A nanobody against an acidic patch on a mercury-binding protein

A lone phenylalanine sits among aspartates and glutamates on the periplasmic mercury ion-binding protein, the only aromatic side chain in a largely helical site. Our binder is a 113-residue nanobody, numbered sequentially along its chain rather than by an antibody scheme. All structures and binding effects here are computed, not measured.

The target: MKNLILIMSMFISFGVTAAEKTVTLDVPGMFCPTCPITVKKSLINVDGVKDVKVSLKDKTAIVTYEDEAADVEDLTFATENSGYPSTVRK

The starting nanobody: DVQLQASGGGSVQAGGSLRLSCVASQNLSSNNPMGWYRQVPGSQRERVALIQNGRTRYAGSVEGRFTISRDNAKNSIYLQMNNLKPEDSAVYYCRATYGRKYWGQGTQVTVSS

A model of the two together, with the target as the first chain:
């Protein structure tokens, strides 16, 4: 049911079914031109992550993910494990 | 579907130790994150410890006292809880990620002063 892609609204109107969320992470340790590549790779490898946009200028990663598969702790854990501790921007 | 069975809770005096166990019904690899969370009634469930690919993270309130470990051959994680304090009293839940998040039913830990 939840994997059905219908033109109808039924598969997109499940109560607590999978929902995409977007969060911005502050990643202040990105000082080098290749740092964003490592940060992006660490995040895209997290189950449920759908998109990652990394900005060296802003020192941020904007992450789109499925709430059923990941939470924010998984995202910050992944960047920390790659050497780039991050925090959730509010 | 992954089923998680947590055990090892109980009552202990402050300063004591407990060891929690959580066994998964599926073969998980070290790449599948697992961890322990706890909840006191009326509060949000909070992360206590995470483990993935040999790396660990702890809540600041338990660092140095709690140790998470993993035995992939037994599809299990453990939480060694030393120097327990009354504020550690909670229901402890294990979690695993295997395509999505899965939770165990919880095990009660009660620390009396």
């Amino acid at each position: 049911m939840k994997n059905l892609i219908l033109i109808m609204s039924m598969f997109i109107s499940f109560g607590v079914t999978a929902a995409e969320k977007t969060v911005t992470l502050d990643v202040p340790g990105m000082f080098c031109p290749t740092c964003p590549i490592t940060v992006k790779k660490s995040l895209i490898n997290v189950d449920g992550v759908k998109d990652v946009k990394v900005s060296l200028k802003d020192k941020t990663a904007i992450v789109t993910y499925e709430d059923e598969a990941a939470d924010v702790e998984d995202l910050t854990f992944a960047t920390e494990n790659s050497g780039y501790p991050s925090t959730v921007r509010k | 579907d992954v089923q998680l069975q947590a055990s090892g809770g109980g009552s202990v005096q402050a300063g004591g130790s407990l060891r929690l166990s959580c066994v998964a019904s599926q073969n998980l690899s070290s790449n599948n994150p697992m961890g322990w969370y706890r909840q006191v009634p009326g509060s949000q469930r909070e992360r206590v410890a995470l483990i993935q690919n040999g790396r660990t993270r702890y809540a600041g309130s338990v660092e140095g006292r709690f140790t998470i470990s993993r035995d992939n051959a037994k599809n299990s994680i453990y939480l060694q809880m030393n120097n327990l304090k009354p504020e550690d009293s909670a229901v402890y839940y294990c979690r695993a990620t295997y395509g999505r998040k899965y939770w165990g039913q919880g095990t009660q830990v009660t620390v009396s002063s």

That phenylalanine is the target's F77. In the starting model, the nanobody's CDR2 loop lies against it and reaches N81, framework residue R47 pairs with the target's E73, and CDR3 meets the target's stretch from D67 to D74. Each step makes a substitution in the nanobody and is compared with the parent, the best design so far.

Step 1 is R100G, in CDR3. The arginine rests against the target's E68 and forms a salt bridge with it. Is R100G deleterious to binding?

Prediction: yes, deleterious, so the parent stays. The variant has no reliable pose from which to read contacts. Glycine removes a positive charge beside an acidic surface and makes the loop more flexible, and either could contribute.

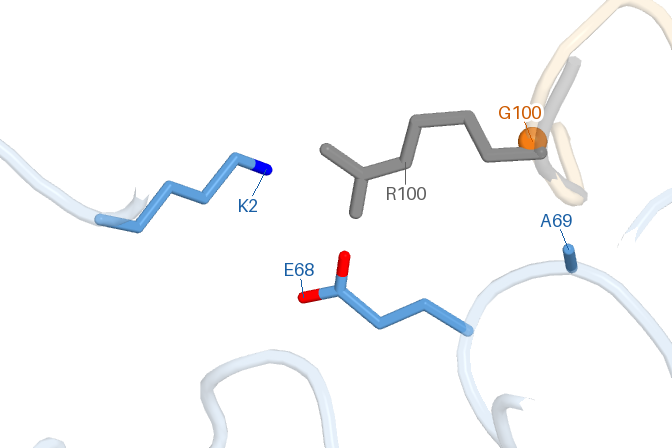
R100G overlaid on the parent's pose near target K2, E68 and A69, with the old side chain gray, the new residue orange and target residues blue. The close-ups each come from a single predicted structure, whose polar contacts are dashed; only those that persist from model to model count as bonds in the text.

Step 2 is R57Y, in CDR2. R57 forms salt bridges with the target's E73 and E80, hydrogen-bonds to the backbone of E73 and T76 and to the T76 side chain, and lies against T76 and F77. In which direction does R57Y push binding?

Prediction: sharply downward, and it is dropped. The model no longer places the nanobody with confidence. A tyrosine ring might suit F77, but it presumably cannot replace a charged group that donates hydrogen bonds in several directions.

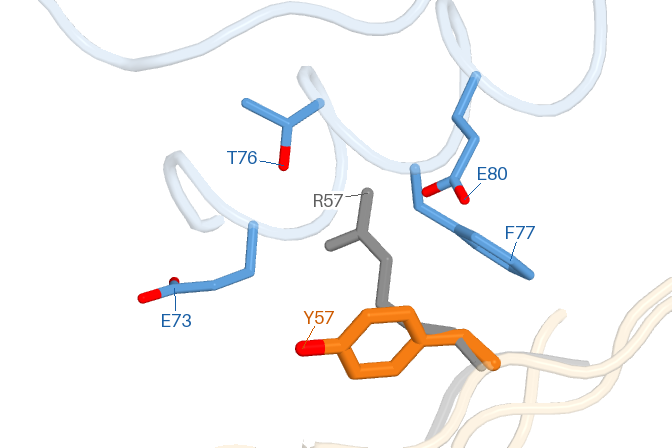
R57Y beside target E73, T76, F77 and E80.

Step 3 is T56Y, next door in CDR2, where the threonine only grazes the target's F77. What is the binding outcome of T56Y?

Prediction: essentially unchanged binding, so T56 stays. The tyrosine also only grazes F77. Being near an aromatic residue seems to offer little unless the new ring can settle against it.

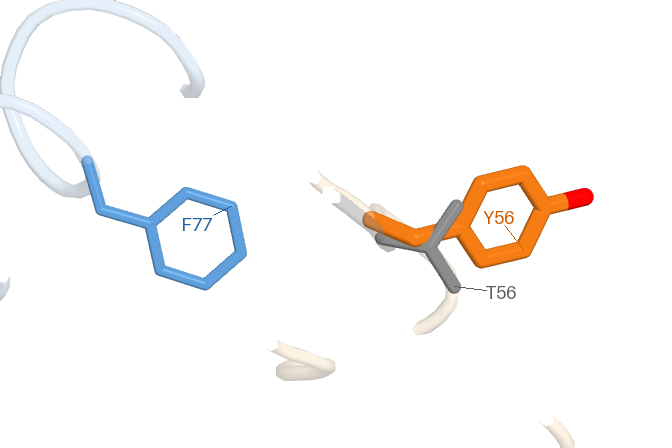
T56Y near target F77.

Step 4 is R57K, which keeps a positive charge where the arginine engages the target's E73, T76, F77 and E80. Which way does R57K shift affinity?

Prediction: downward; affinity likely drops, and the parent is kept. The pose is uncertain, but the result suggests that charge alone is insufficient. Lysine ends in a compact amine, whereas arginine's broad, flat guanidinium group can span several acceptors and lie against a ring.

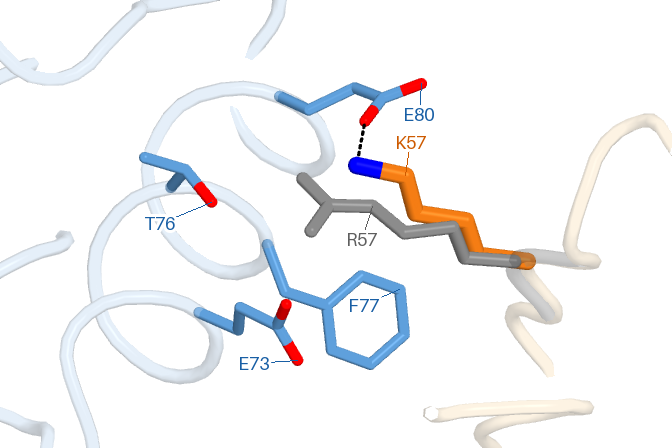
R57K beside target E73, T76, F77 and E80.

Step 5 is R95I, in CDR3. This arginine forms salt bridges with the target's D71 and D74. Is R95I deleterious to binding?

Prediction: yes, it weakens binding and is set aside. No dependable pose emerges. Isoleucine is short, branched and nonpolar, so it probably leaves both aspartates without their partner.

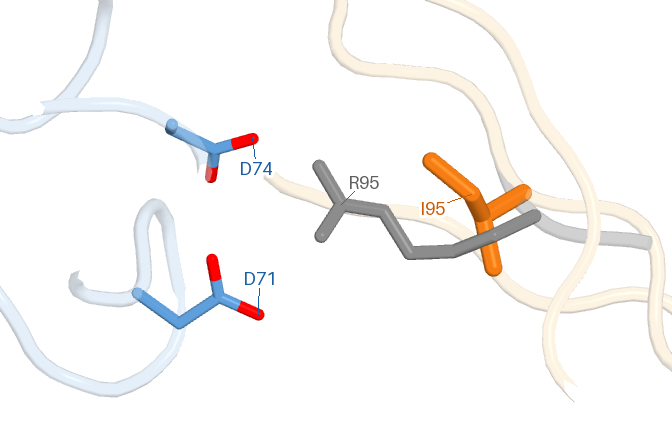
R95I near target D71 and D74.

Step 6 is T97V, also in CDR3, exchanging a hydroxyl for a methyl group. The threonine makes only glancing contact with the target's D47 and A69. In which direction does T97V push binding?

Prediction: upward, and this variant becomes the parent. V97 packs against D47. Elsewhere, the nanobody's K101 gains packing and a salt bridge with the target's D71, while R57 loses its salt bridge with E73. Valine has nearly the same shape as threonine, so the benefit may come from a small reseating of CDR3 that brings the lysine to an acid.

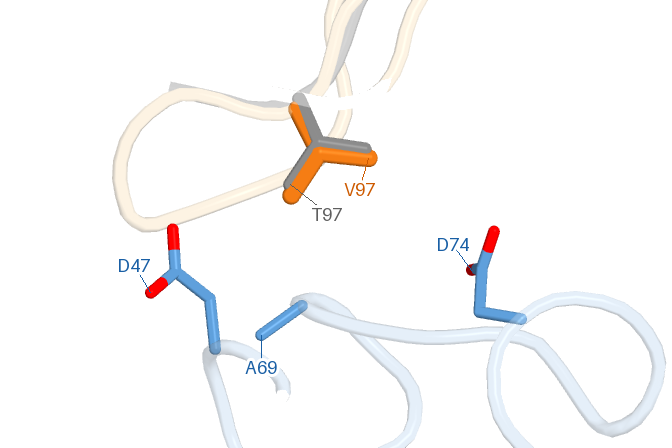
T97V among target D47, A69 and D74.

Step 7 is K101T, in CDR3. Besides its salt bridge with the target's D71, K101 hydrogen-bonds to the backbone of D67, pairs backbone to backbone with E68, and runs along E68 through D71. What does K101T do to binding?

Prediction: severely impaired binding, so K101 stays. The variant's placement is unreliable. Threonine could in principle keep the backbone pairing, but it lacks the charge and reach that the other contacts seem to need.

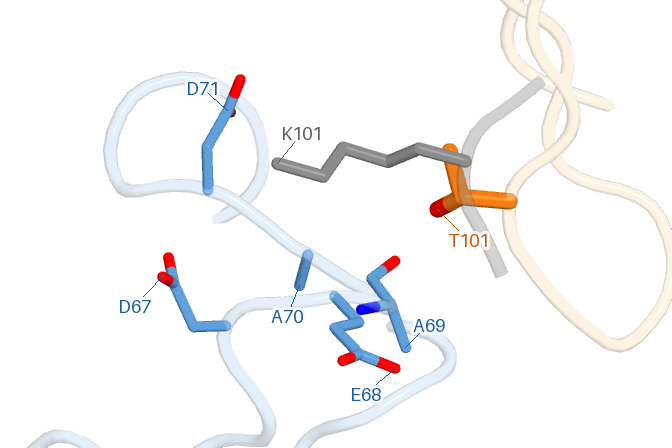
K101T beside target D67 through D71.

Step 8 is K101S, putting a small, unbranched polar residue in place of the lysine that lines the target's D67 to D71. Which way does K101S shift affinity?

Prediction: steeply downward; affinity likely falls a long way, and the substitution is discarded. Again the pose is unresolved. Since serine fares like threonine, branching is an unlikely explanation, and the loss of the long, charged side chain is a better one.

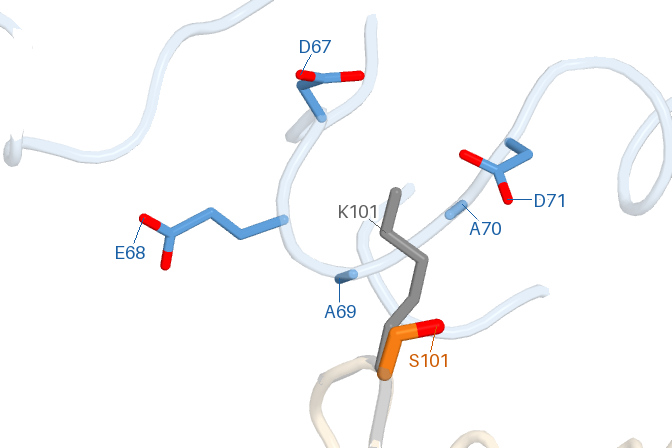
K101S overlaid on the parent's pose, beside target D67 through D71.

Step 9 is K101W, offering a large aromatic surface where the lysine lies along the target's E68 to A70 and pairs with D71. Is K101W deleterious to binding?

Prediction: yes, strongly, and the parent stands. There is no trustworthy pose here either. With small and large neutral replacements all faring badly, the position appears to need a slender chain with a positive tip.

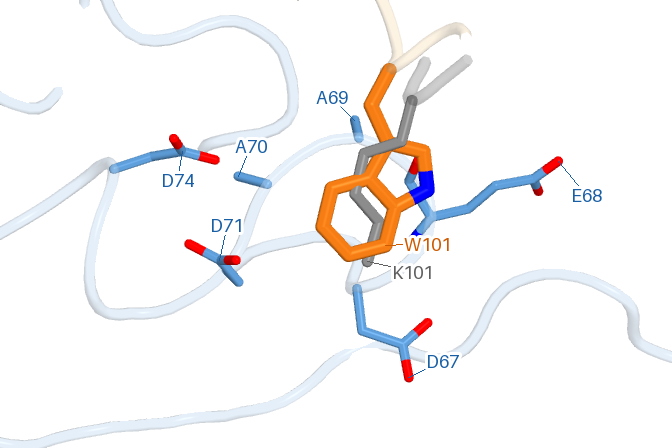
K101W near target D67 through D71, and D74.

Step 10 is G99D, in CDR3. The glycine's backbone forms a hydrogen bond with the target's D47. In which direction does G99D push binding?

Prediction: far downward, so G99 is retained. The hydrogen bond disappears, and D99 scarcely reaches D47. The two carboxylates may repel each other, or the loop may need a backbone shape that glycine adopts most easily; this substitution cannot separate the two.

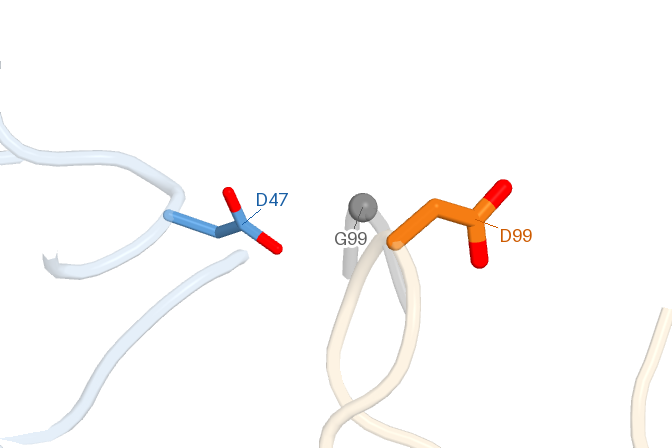
G99D near target D47.

Step 11 is P33L, in CDR1, where the proline has no consistent contact with the target. What is the binding outcome of P33L?

Prediction: improved binding, and L33 joins V97 in the new parent. The leucine packs against the target's D74 and F77. It probably helps by reaching across a gap and giving the phenylalanine a nonpolar partner, without giving up any positive charge.

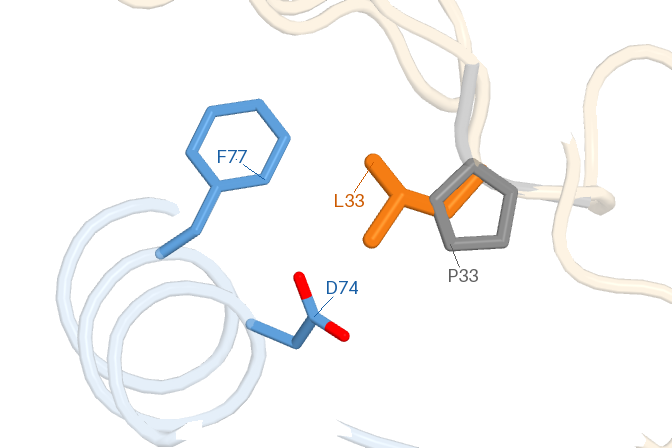
P33L beside target D74 and F77.

Step 12 is R100F, in CDR3. In the current parent, R100 only brushes the target's E68 and A69, and its original salt bridge is absent. Which way does R100F shift affinity?

Prediction: downward; affinity likely drops a great deal, so R100 stays. F100 does pack against E68, and the contacts alone do not explain the loss. Both glycine and phenylalanine remove a positive charge, which hints that the arginine attracts this acidic surface even without a close pairing.

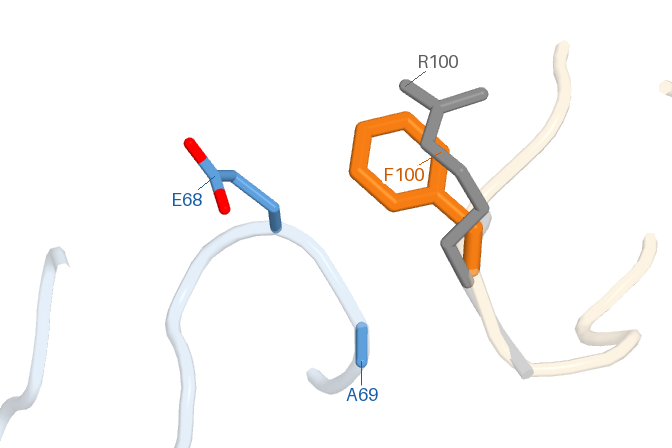
R100F near target E68 and A69.

Step 13 is Y98D, in CDR3, where the tyrosine is in marginal contact with the target's D47. Is Y98D deleterious to binding?

Prediction: no, it is about neutral, and the parent keeps Y98. D98 sits close to the like-charged D47, yet there is no clear penalty. The contacts do not explain this tolerance, though exposure to water could soften the repulsion.

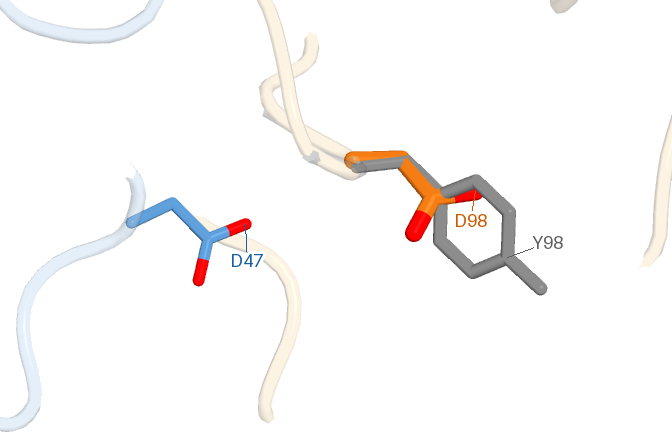
Y98D near target D47.

Step 14 is R57L, in CDR2. R57 still hydrogen-bonds to the target's E73 and T76, lies against T76 and F77, and forms a salt bridge with E80. In which direction does R57L push binding?

Prediction: strongly downward, and it is not kept. L57 retains the packing on F77 but none of the polar contacts, and the nanobody's R47 also loses its hold on the target's E73. Taken with tyrosine and lysine, this suggests that arginine's combination of charge and hydrogen bonding helps position the surrounding interface.

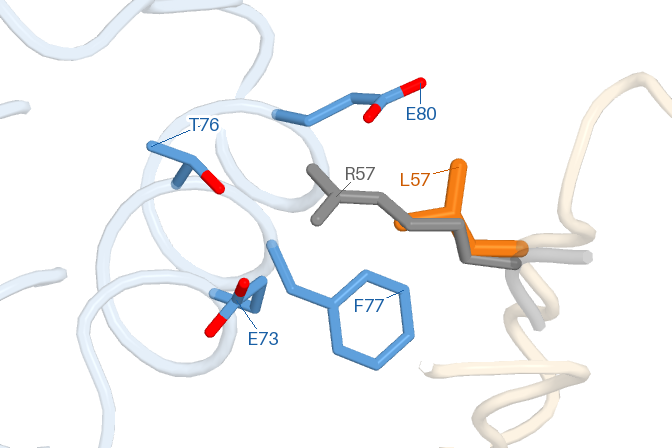
R57L beside target E73, T76, F77 and E80.

Step 15 is R95M, placing a long, flexible, neutral side chain where the CDR3 arginine bridges the target's D71 and D74. What does R95M do to binding?

Prediction: heavily impaired binding, so the parent is unchanged. The model finds no convincing pose. Methionine has more reach than isoleucine, but reach without charge apparently does little for a pair of aspartates.

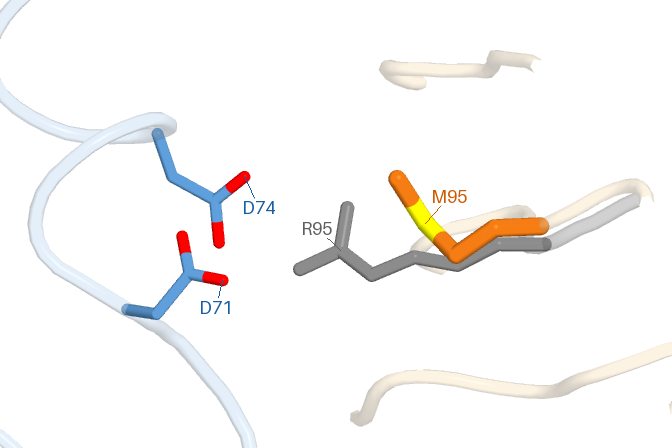
R95M near target D71 and D74.

Step 16 is R95H, trying a polar ring in place of the arginine paired with the target's D71 and D74. Which way does R95H shift affinity?

Prediction: downward; affinity likely drops steeply, and R95 remains. The pose is again uncertain. Histidine can donate a hydrogen bond, but it is shorter and mostly uncharged at neutral pH. All three replacements point to a need for positive charge here.

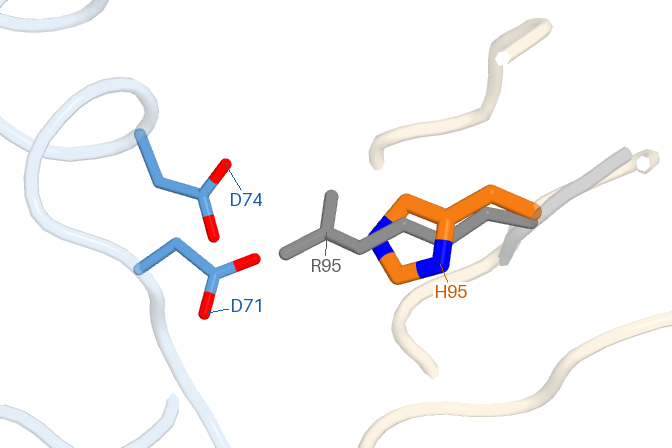
R95H overlaid on the parent's pose, near target D71 and D74.

The best design overall carries P33L/T97V. It is predicted to bind far better than the starting nanobody, and its interface is modelled with confidence.

The final nanobody: DVQLQASGGGSVQAGGSLRLSCVASQNLSSNNLMGWYRQVPGSQRERVALIQNGRTRYAGSVEGRFTISRDNAKNSIYLQMNNLKPEDSAVYYCRAVYGRKYWGQGTQVTVSS

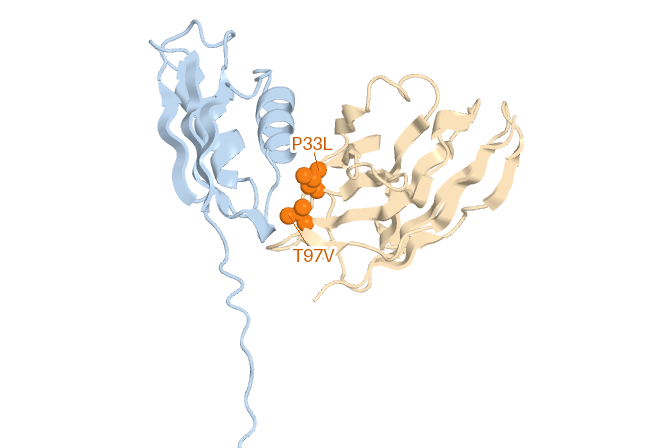
The final complex, with the target pale blue, the nanobody pale orange and the substituted side chains L33 and V97 as orange spheres.

Against this target, the predictions favor long, positive side chains that meet particular acids. The nanobody's R57 ties together the target's E73, T76, F77 and E80, and even lysine falls short there. R95 pairs with D71 and D74, while K101 follows D67 through D71. R100 is favored too, despite little direct contact in the final model. The nanobody's R47 pairs with E73, and L50 and R55 rest on F77 and N81 respectively, though these three positions go untested.

Around those charges, the predictions favor modest nonpolar side chains at previously underused positions: leucine at nanobody position 33 against the target's D74 and F77, and valine at 97 against D47. Glycine is preferred at 99, where its backbone bonds to D47, while 56 and 98 tolerate the substitutions tried. What they disfavor is an aspartate at 99, or trading the positive side chains at 57, 95, 100 and 101 for neutral ones, even when the replacement still packs against the target.